A histidine, set in a strand just past a proline, marks this site on large ribosomal subunit protein bL9 from an unclassified Chloroflexota bacterium. Neighboring strands add aliphatic side chains, and helices flank them. The binder was a nanobody (VHH) of 123 residues, numbered sequentially rather than by an antibody scheme. All structures and changes in binding described here were predicted, not measured.

The target, possibly a single domain of the protein: MQVVLKCDVKGLGQANEVKNVSEGYARNYLIPRGLAIPATKESLEWVAREQEQARTLAGQQRTRAEALARRINEKPLHFKVKAGETGRMYGSITSKDIAEALSEVLNTEFDKRMIELEHPIRQTGVHLVEIKLPANVSAQAQVIVEAEDQ

The starting nanobody: QVQLVESGGGLVQAGGSLRLSCAASGAVSSLVAMTWFRQAPGKEREFVAAVLLSSGSTTYLPSVKGRFTISRDNAKNTVYLQMSSLKPEDTAVYYCGGLDRERGLRHGLYTYWGQGTQVTVSS

Predicted starting complex, target first:
């Protein structure tokens, strides 16, 4: 018997999935508890519309993330820092600092958790820092750290 | 203002080598960094390598690390991209970008771009 799941059912499937189950399981457990409804022409058409809508929204999210990644990839982040003769910084640049710089440069709010940085930057130079965006999109920010003139 | 001119592109067999040049002229003392980007047909422009002009510090796209070397000749105001072990996926137009100390700081943009040089790697 085909049913449309109304919610996530552990061990069976997710909401809006169409599943083949035993008639007893459907009629005595899933349907009475509101976990599923019978697969009818109307319920299947409704699921198709919901799936199409979800695909459209996911596609829009990915498109926005990819556009943002392109902007990040083309926009260097420039920091002037106090450093010694070898380029070793007296302080550091953290994920929070990078997120704030990105937010300012792109006029879009970035969270420090989006910044893939194992250790704070403590050296002058050009650093390539991965930025995690929605829809499993990533970008490579160029973090340019220049020593201040004394 | 600064002008950037790329050269050294061409057709090469897989496994071969090329050396790209980016000659800077004009107000070159204002440059903070010089960067190589590339753009394959139907793809977005992607970072390849960069050098910080004050220290010579370099950074590479992970997929080219070990195969490409960025270097500079300050006397000639020129940055090079030595490419070795070239693969068909390295086929692209290679662009040189320059970050100006004054103009780039306010908007996070590479201020100067060259016209590009074609690199084609045949299988």
């Amino acid at each position: 018997m085909q049913v449309v799941l109304k919610c996530d059912v552990k061990g069976l499937g997710q909401a809006n999935e169409v599943k083949n189950v035993s008639e007893g399981y459907a009629r005595n457990y899933l349907i009475p508890r509101g976990l599923a409804i019978p697969a009818t022409k109307e319920s299947l058409e409704w699921v198709a519309r919901e799936q199409e809508q979800a695909r459209t929204l996911a596609g829009q999210q990915r498109t926005r993330a990819e556009a943002l990644a392109r902007r990040i990839n083309e926009k260097p982040l420039h920091f002037k820092v106090k450093a010694g003769e070898t380029g070793r910084m007296y302080g550091s640049i953290t994920s929070k600092d990078i997120a704030e710089a990105l937010s300012e440069v792109l006029n879009t709010e970035f969270d420090k958790r989006m910044i893939e940085l194992e250790h704070p930057i403590r050296q002058t130079g050009v650093h390539l820092v991965e930025i995690k965006l929605p829809a499993n999109v990533s970008a490579q920010a160029q973090v340019i750290v220049e020593a201040e003139d004394q | 203002q600064v002008q950037l001119v790329e050269s050294g592109g061409g057709l090469v067999q897989a496994g071969g080598s090329l050396r790209l040049s980016c000659a800077a002229s004009g107000a070159v003392s204002s440059l903070v960094a010089m960067t190589w980007f590339r753009q394959a047909p139907g793809k977005e422009r992607e970072f390849v390598a960069a050098v910080l002009l004050s220290s010579g510090s370099t950074t590479y796209l992970p997929s080219v690390k070990g195969r490409f070397t960025i270097s500079r000749d300050n006397a000639k105001n020129t940055v090079y991209l030595q490419m070795s072990s070239l693969k068909p996926e390295d086929t692209a137009v290679y662009y040189c970008g320059g970050l100006d100390r004054e103009r780039g700081l306010r908007h996070g943009l590479y201020t100067y771009w060259g016209q590009g040089t074609q690199v084609t790697v045949s299988s």

Initially, the nanobody's CDR2 lay against target Gly125 and Val126, and its framework met Arg70, Leu128 and Gln142. CDR3 reached across target Pro76 and His78, the histidine in question. Each round altered the parent, meaning the best design so far. Substitutions always refer to the binder.

## Round 1: Positions 52 and 108

Per the model, p.Leu52Trp/p.Gly108Asp probably lowered affinity for the target sharply. Binder Leu52 in CDR2 had rested on target Gly125, while Gly108 in CDR3 grazed target Glu74, Lys75, Pro76 and Val105. The variant could not be placed reliably. The indole may have fitted poorly, or aspartate may have restricted the loop and brought negative charge near Glu74.

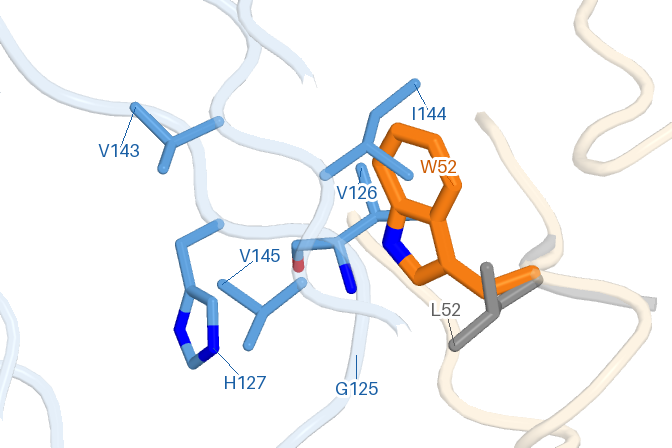
p.Leu52Trp is overlaid on the parent's pose near target Gly125, Val126 and Ile144, with the old side chain gray, the new one orange and target residues blue. The close-ups each come from a single predicted structure, whose polar contacts are dashed; only those that persist from model to model count as bonds in the text.

## Round 2: Glutamate and phenylalanine

As I read the prediction, p.Leu52Glu/p.Gly108Phe was a heavy loss for binding. No dependable complex emerged. A carboxylate is a poor replacement for leucine against target Gly125, which offers no compensating charge. However, the binder had again lost Gly108, and that alone might explain both rounds.

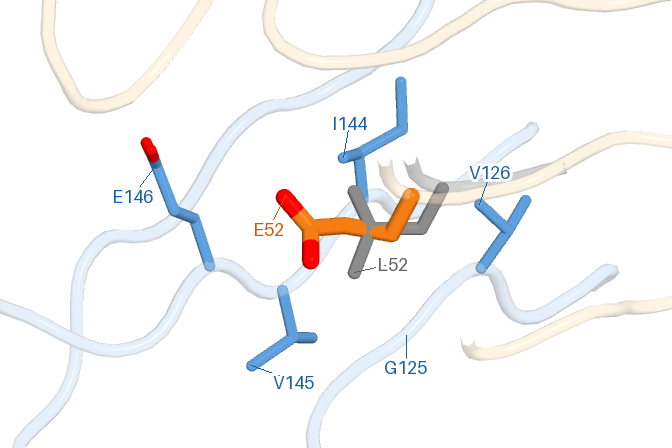
p.Leu52Glu is shown with target Gly125, Val126, Ile144 and Glu146.

## Round 3: Positions 58 and 99

Versus the parent, p.Thr58Leu/p.Leu99Arg was predicted to bind far worse. Binder Thr58 in CDR2 had made no lasting contact, whereas Leu99 in CDR3 lay against target Pro76. The variant's pose was uncertain. Putting a charge on a nonpolar contact seemed the likelier cause, though neither substitution was tested alone.

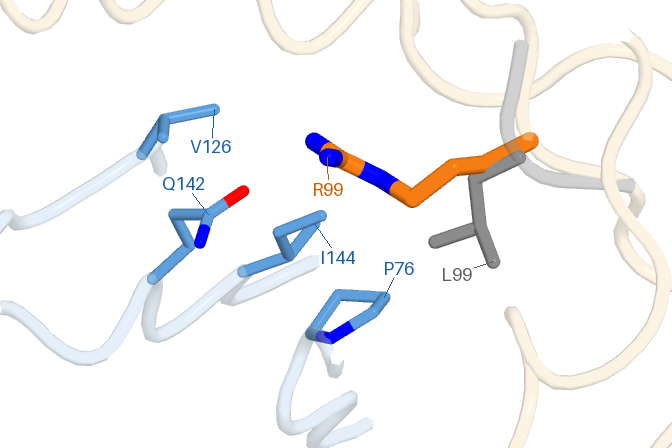
p.Leu99Arg is overlaid on the parent's pose near target Pro76, Val126, Gln142 and Ile144.

## Round 4: Position 35

Per the model, p.Thr35Asp probably impaired recognition of the target severely. Binder Thr35 in CDR1 had no persistent target partner, so the contacts did not explain why a credible pose vanished. Aspartate may have been costly to bury, or may have disturbed the nanobody itself.

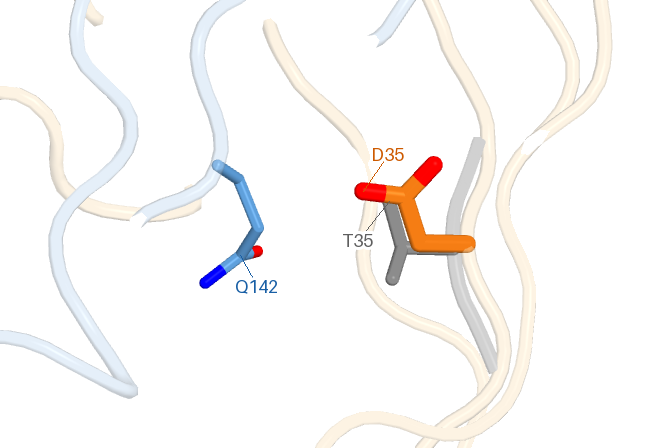
p.Thr35Asp is overlaid on the parent's pose near target Gln142.

## Round 5: Positions 51 and 59

Per the model, p.Val51Tyr/p.Thr59Gly probably left affinity about unchanged. Binder Thr59 in CDR2 had packed against target Val126 and hydrogen-bonded to its backbone, but glycine only brushed it. Position 51 lost its faint touch on the same valine, while binder Leu52 gained contact with target Ile144. The hydrogen bond appeared dispensable here, perhaps offset by that new packing. The parent was retained.

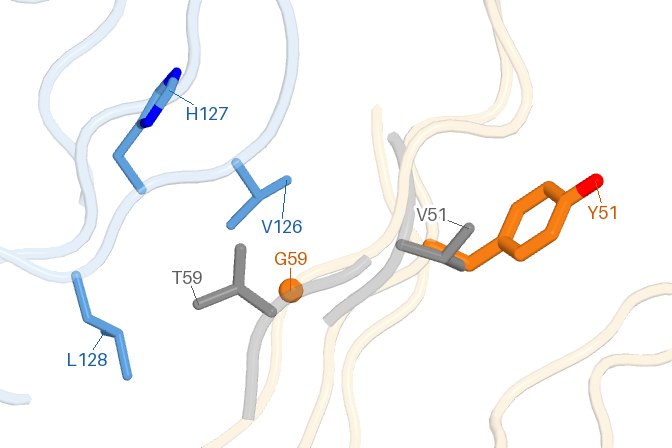
p.Val51Tyr/p.Thr59Gly is shown with target Val126, His127 and Leu128.

## Round 6: Positions 52 and 101

To my eye, the prediction made p.Leu52Tyr/p.Arg101Leu a major loss for binding. Besides replacing the leucine on target Gly125, it removed binder Arg101 in CDR3, which had formed a salt bridge with target Glu146 while lying near the like-charged Lys80. No convincing pose remained, and either change could have been responsible.

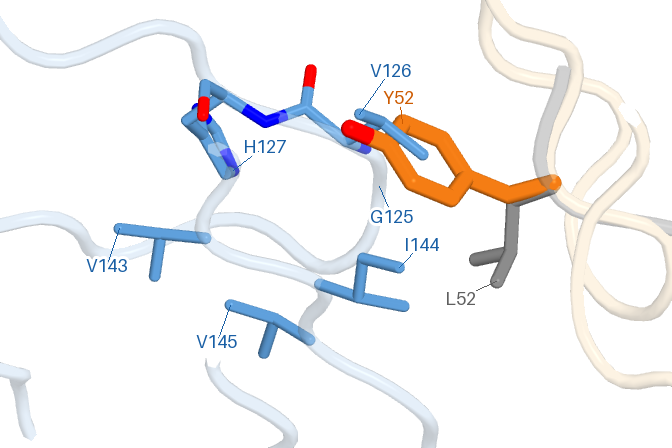
p.Leu52Tyr is overlaid on the parent's pose near target Gly125, Val126 and Ile144.

## Round 7: Positions 52 and 58

Versus the parent, p.Leu52Asn/p.Thr58Ile was expected to bind much more weakly. The model found no trustworthy arrangement. Asparagine is close to leucine in size but polar, and may have covered target Gly125 poorly. Yet, as in round 3, binder Thr58 had also turned hydrophobic, which could have affected CDR2 indirectly.

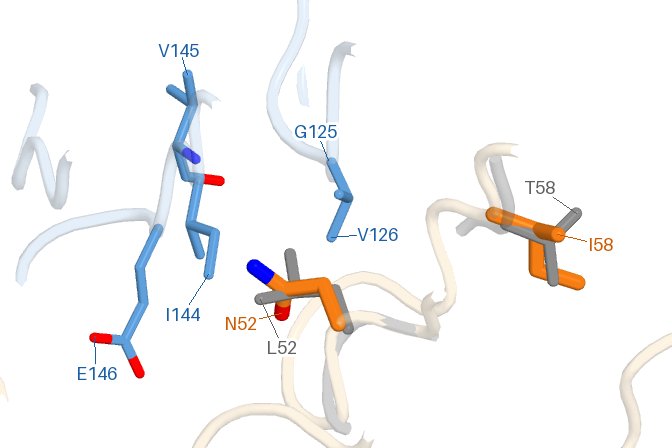
p.Leu52Asn/p.Thr58Ile is overlaid on the parent's pose near target Gly125, Val126, Ile144 and Glu146.

## Round 8: Positions 54 and 59

Per the model, p.Ser54Tyr/p.Thr59Asn probably weakened recognition greatly. In the parent's CDR2, Ser54 had skimmed target Glu146 and Thr59 had engaged target Val126. The variant had no secure pose. Because glycine had been tolerated at position 59, losing threonine seemed an insufficient explanation. The added bulk of tyrosine or an ill-fitting amide was more plausible.

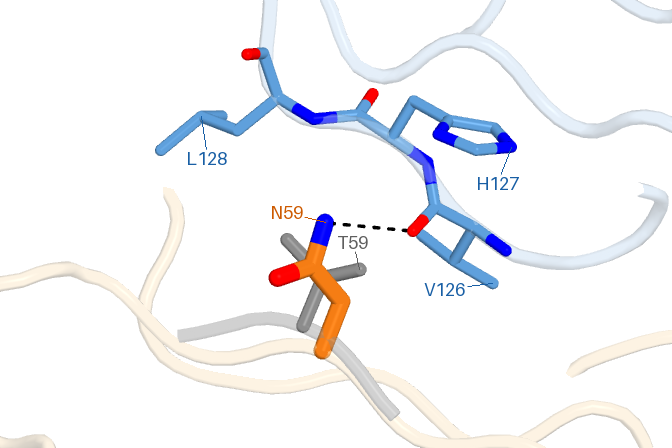
p.Thr59Asn is shown with target Val126, His127 and Leu128.

## Round 9: Position 33

Per the model, p.Ala33Val probably boosted affinity for the target. Binder Ala33 in CDR1 had scarcely reached target Ile144, whereas valine packed against both Ile144 and Val126. Its added methyl groups apparently filled space over the aliphatic patch.

The surroundings shifted too. Binder His107 gained packing on target Leu77 and a hydrogen bond to the His78 backbone, and binder Val32 moved from His78 to Glu146. Binder Leu99 and Leu105 lost their respective contacts with Pro76 and His78. This variant became the parent.

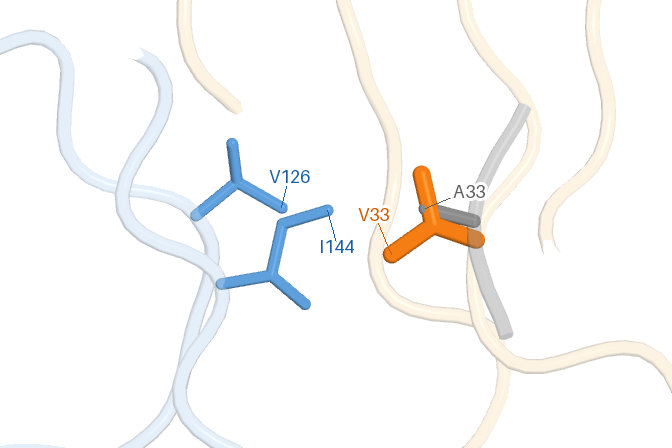
p.Ala33Val is shown with target Val126 and Ile144.

## Round 10: Positions 32 and 106

The way I see it, p.Val32Tyr/p.Arg106Ser was a predicted loss for binding. Binder position 32 in CDR1 traded target Glu146 for His78, and position 106 in CDR3 exchanged a glancing contact with target Glu104 for one with His78.

Binder Thr59 gained target His127, and Leu99 switched from His78 to Pro76. However, binder Phe37 lost target Gln142 and His107 lost target Ala101. The tyrosine may have displaced its neighbors, or the arginine's charge may have been useful near the glutamate.

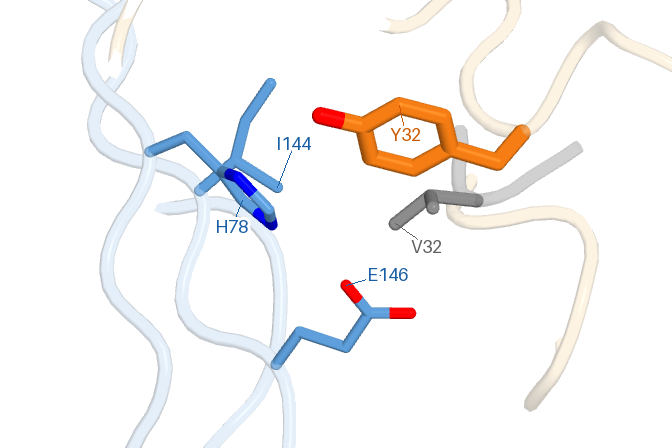
p.Val32Tyr is shown with target His78, Ile144 and Glu146.

## Round 11: Positions 52 and 106

Versus the parent, p.Leu52Val/p.Arg106Tyr bound far worse in the model, with no well-defined pose. Binder Leu52 had by then been covering target Thr124 and Gly125, and Arg106 lay at the edge of target Glu104. Every replacement of Leu52, even this aliphatic one, had accompanied a large predicted loss. That suggested a need for leucine's particular shape, although a second substitution was always present.

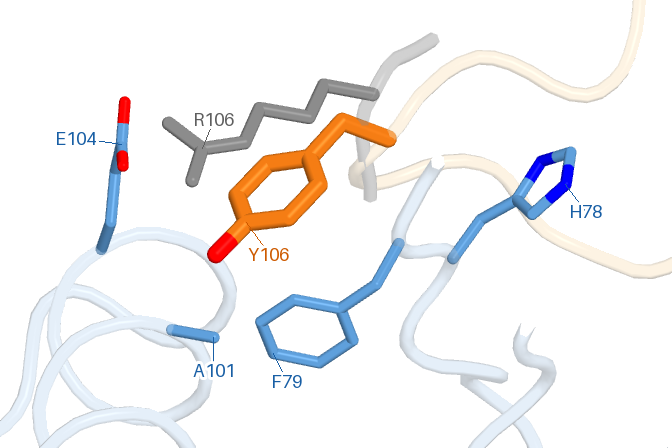
p.Arg106Tyr is shown with target His78, Phe79, Ala101 and Glu104.

## Round 12: Positions 104 and 109

Per the model, p.Gly104Ser/p.Leu109Phe probably enhanced recognition of the target. In CDR3, Ser104 came lightly against target His78, where glycine had made no regular contact. Phe109 merely brushed target Pro76, as leucine had. These small differences did not explain the gain, though serine might have stiffened the loop. Both substitutions were carried forward.

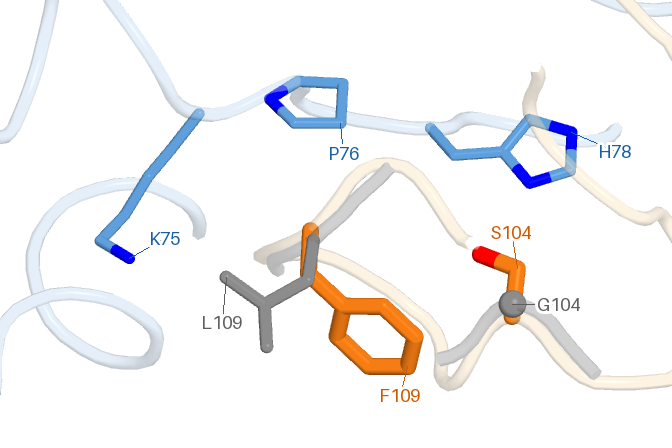
p.Gly104Ser/p.Leu109Phe is shown with target Lys75, Pro76 and His78.

## Round 13: Positions 33 and 110

Per the model, p.Val33Thr/p.Tyr110Phe probably lowered affinity. Binder Tyr110 in CDR3 had packed against target Pro76, Gln142 and Ile144 and hydrogen-bonded to Gln142. Phenylalanine, lacking the hydroxyl, held none of these contacts, and binder Phe37 also lost Gln142. Binder Thr33 still met Ile144, but with a more polar side chain. Uncompensated loss of packing, or polarity on the aliphatic patch, could have accounted for the decline.

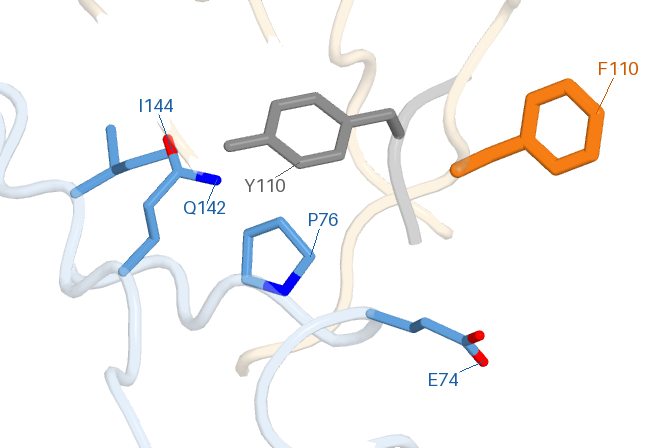
p.Tyr110Phe is shown with target Glu74, Pro76, Gln142 and Ile144.

## Round 14: Positions 109 and 110

On my reading, p.Phe109Met/p.Tyr110Arg was a predicted gain for binding. Binder Arg110 kept none of the tyrosine's contacts, but Met109 settled against target Pro76, Leu77, His78 and Ile144, where phenylalanine had only skirted the proline. The flexible methionine seemed to take over surface that tyrosine vacated, a compensation absent in round 13. Credit could not be divided between the two substitutions.

Binder Val33 also regained target Val126, and binder Leu105 met target Glu104. Binder Arg101 exchanged its Glu146 salt bridge for packing on His78, and Leu52 left Gly125, so neither earlier contact appeared essential. The variant became the parent.

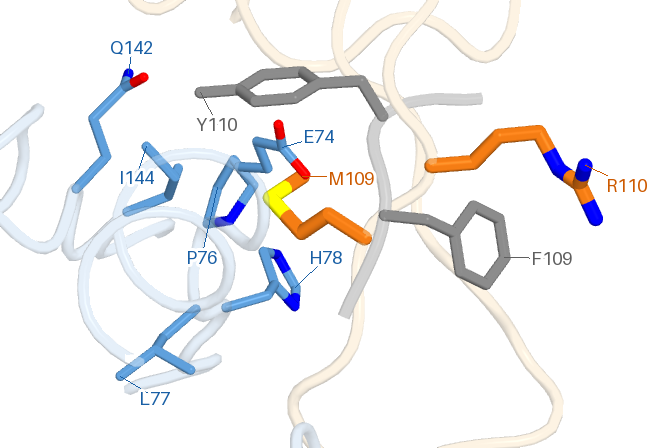
p.Phe109Met/p.Tyr110Arg is shown with target Pro76, Leu77, His78, Gln142 and Ile144.

## Round 15: Positions 50 and 105

Versus the parent, p.Ala50Gln/p.Leu105Gly was computed to bind far worse. Binder Ala50 in CDR2 had sat against target Val126, and Leu105 in CDR3 against the helical target residues Glu104 and Val105. The variant could not be positioned with confidence. Glutamine may have crowded a tight nonpolar contact, while glycine removed the side chain that met the helix.

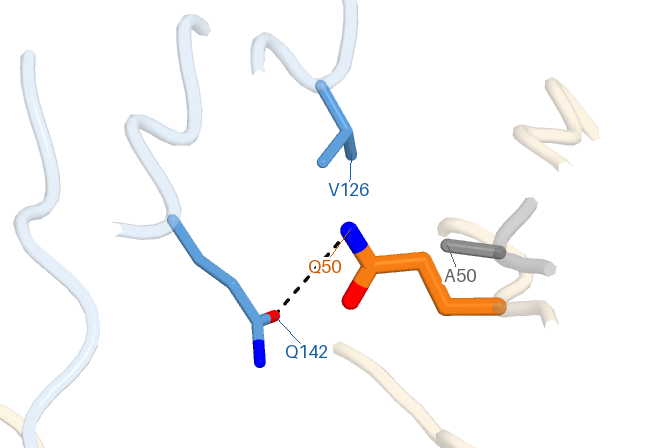
p.Ala50Gln is shown with target Val126 and Gln142.

## What the target asked of a binder

The best design came from round 14 and carried p.Ala33Val/p.Gly104Ser/p.Leu109Met/p.Tyr110Arg. It had a confidently modelled interface and was predicted to bind far better than the starting nanobody.

Its sequence: QVQLVESGGGLVQAGGSLRLSCAASGAVSSLVVMTWFRQAPGKEREFVAAVLLSSGSTTYLPSVKGRFTISRDNAKNTVYLQMSSLKPEDTAVYYCGGLDRERSLRHGMRTYWGQGTQVTVSS

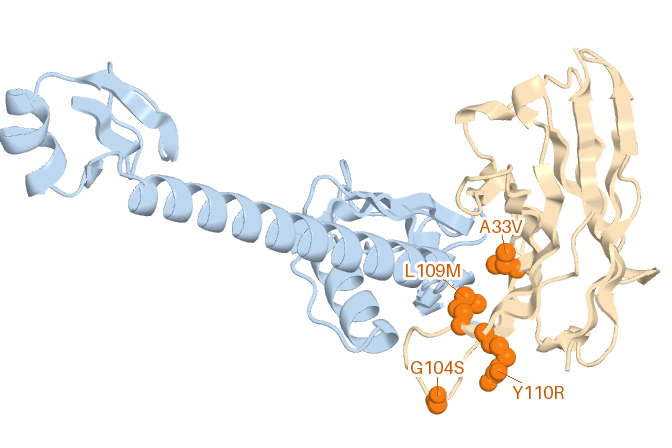
The final complex is shown with the target pale blue, the binder pale orange and the side chains that differ from the start as orange spheres.

The predictions favored close-fitting nonpolar side chains over target Pro76, Val126 and Ile144. In the binder, that meant valine at 33, the only improvement isolated by a single substitution, with alanine at 50, leucine at 99 and flexible methionine at 109, the last paired with Arg110.

Around this center, binder Phe37 and Phe47 covered target Gln142, with Phe47 also reaching Leu128, and binder Glu44 met target Arg70. Binder Leu105 supplied aliphatic packing on the helix, and binder Arg101 lay against target His78. Binder His107 hydrogen-bonded to the His78 backbone and packed on target Phe79 and Ala101, while the backbone of binder residues 106 and 107 bonded to target Glu104.

The predictions argued against aspartate at binder position 35. More tentatively, since the substitutions came in pairs, they argued against polar or charged residues at 33, 50 and 99, bulky rings at 32 and 54, and replacing Leu52, Thr58, Leu105, Arg106 or Gly108. Hydrogen bonds from the side chains at 59 and 110, and the salt bridge from 101, could be surrendered in variants that gained packing elsewhere.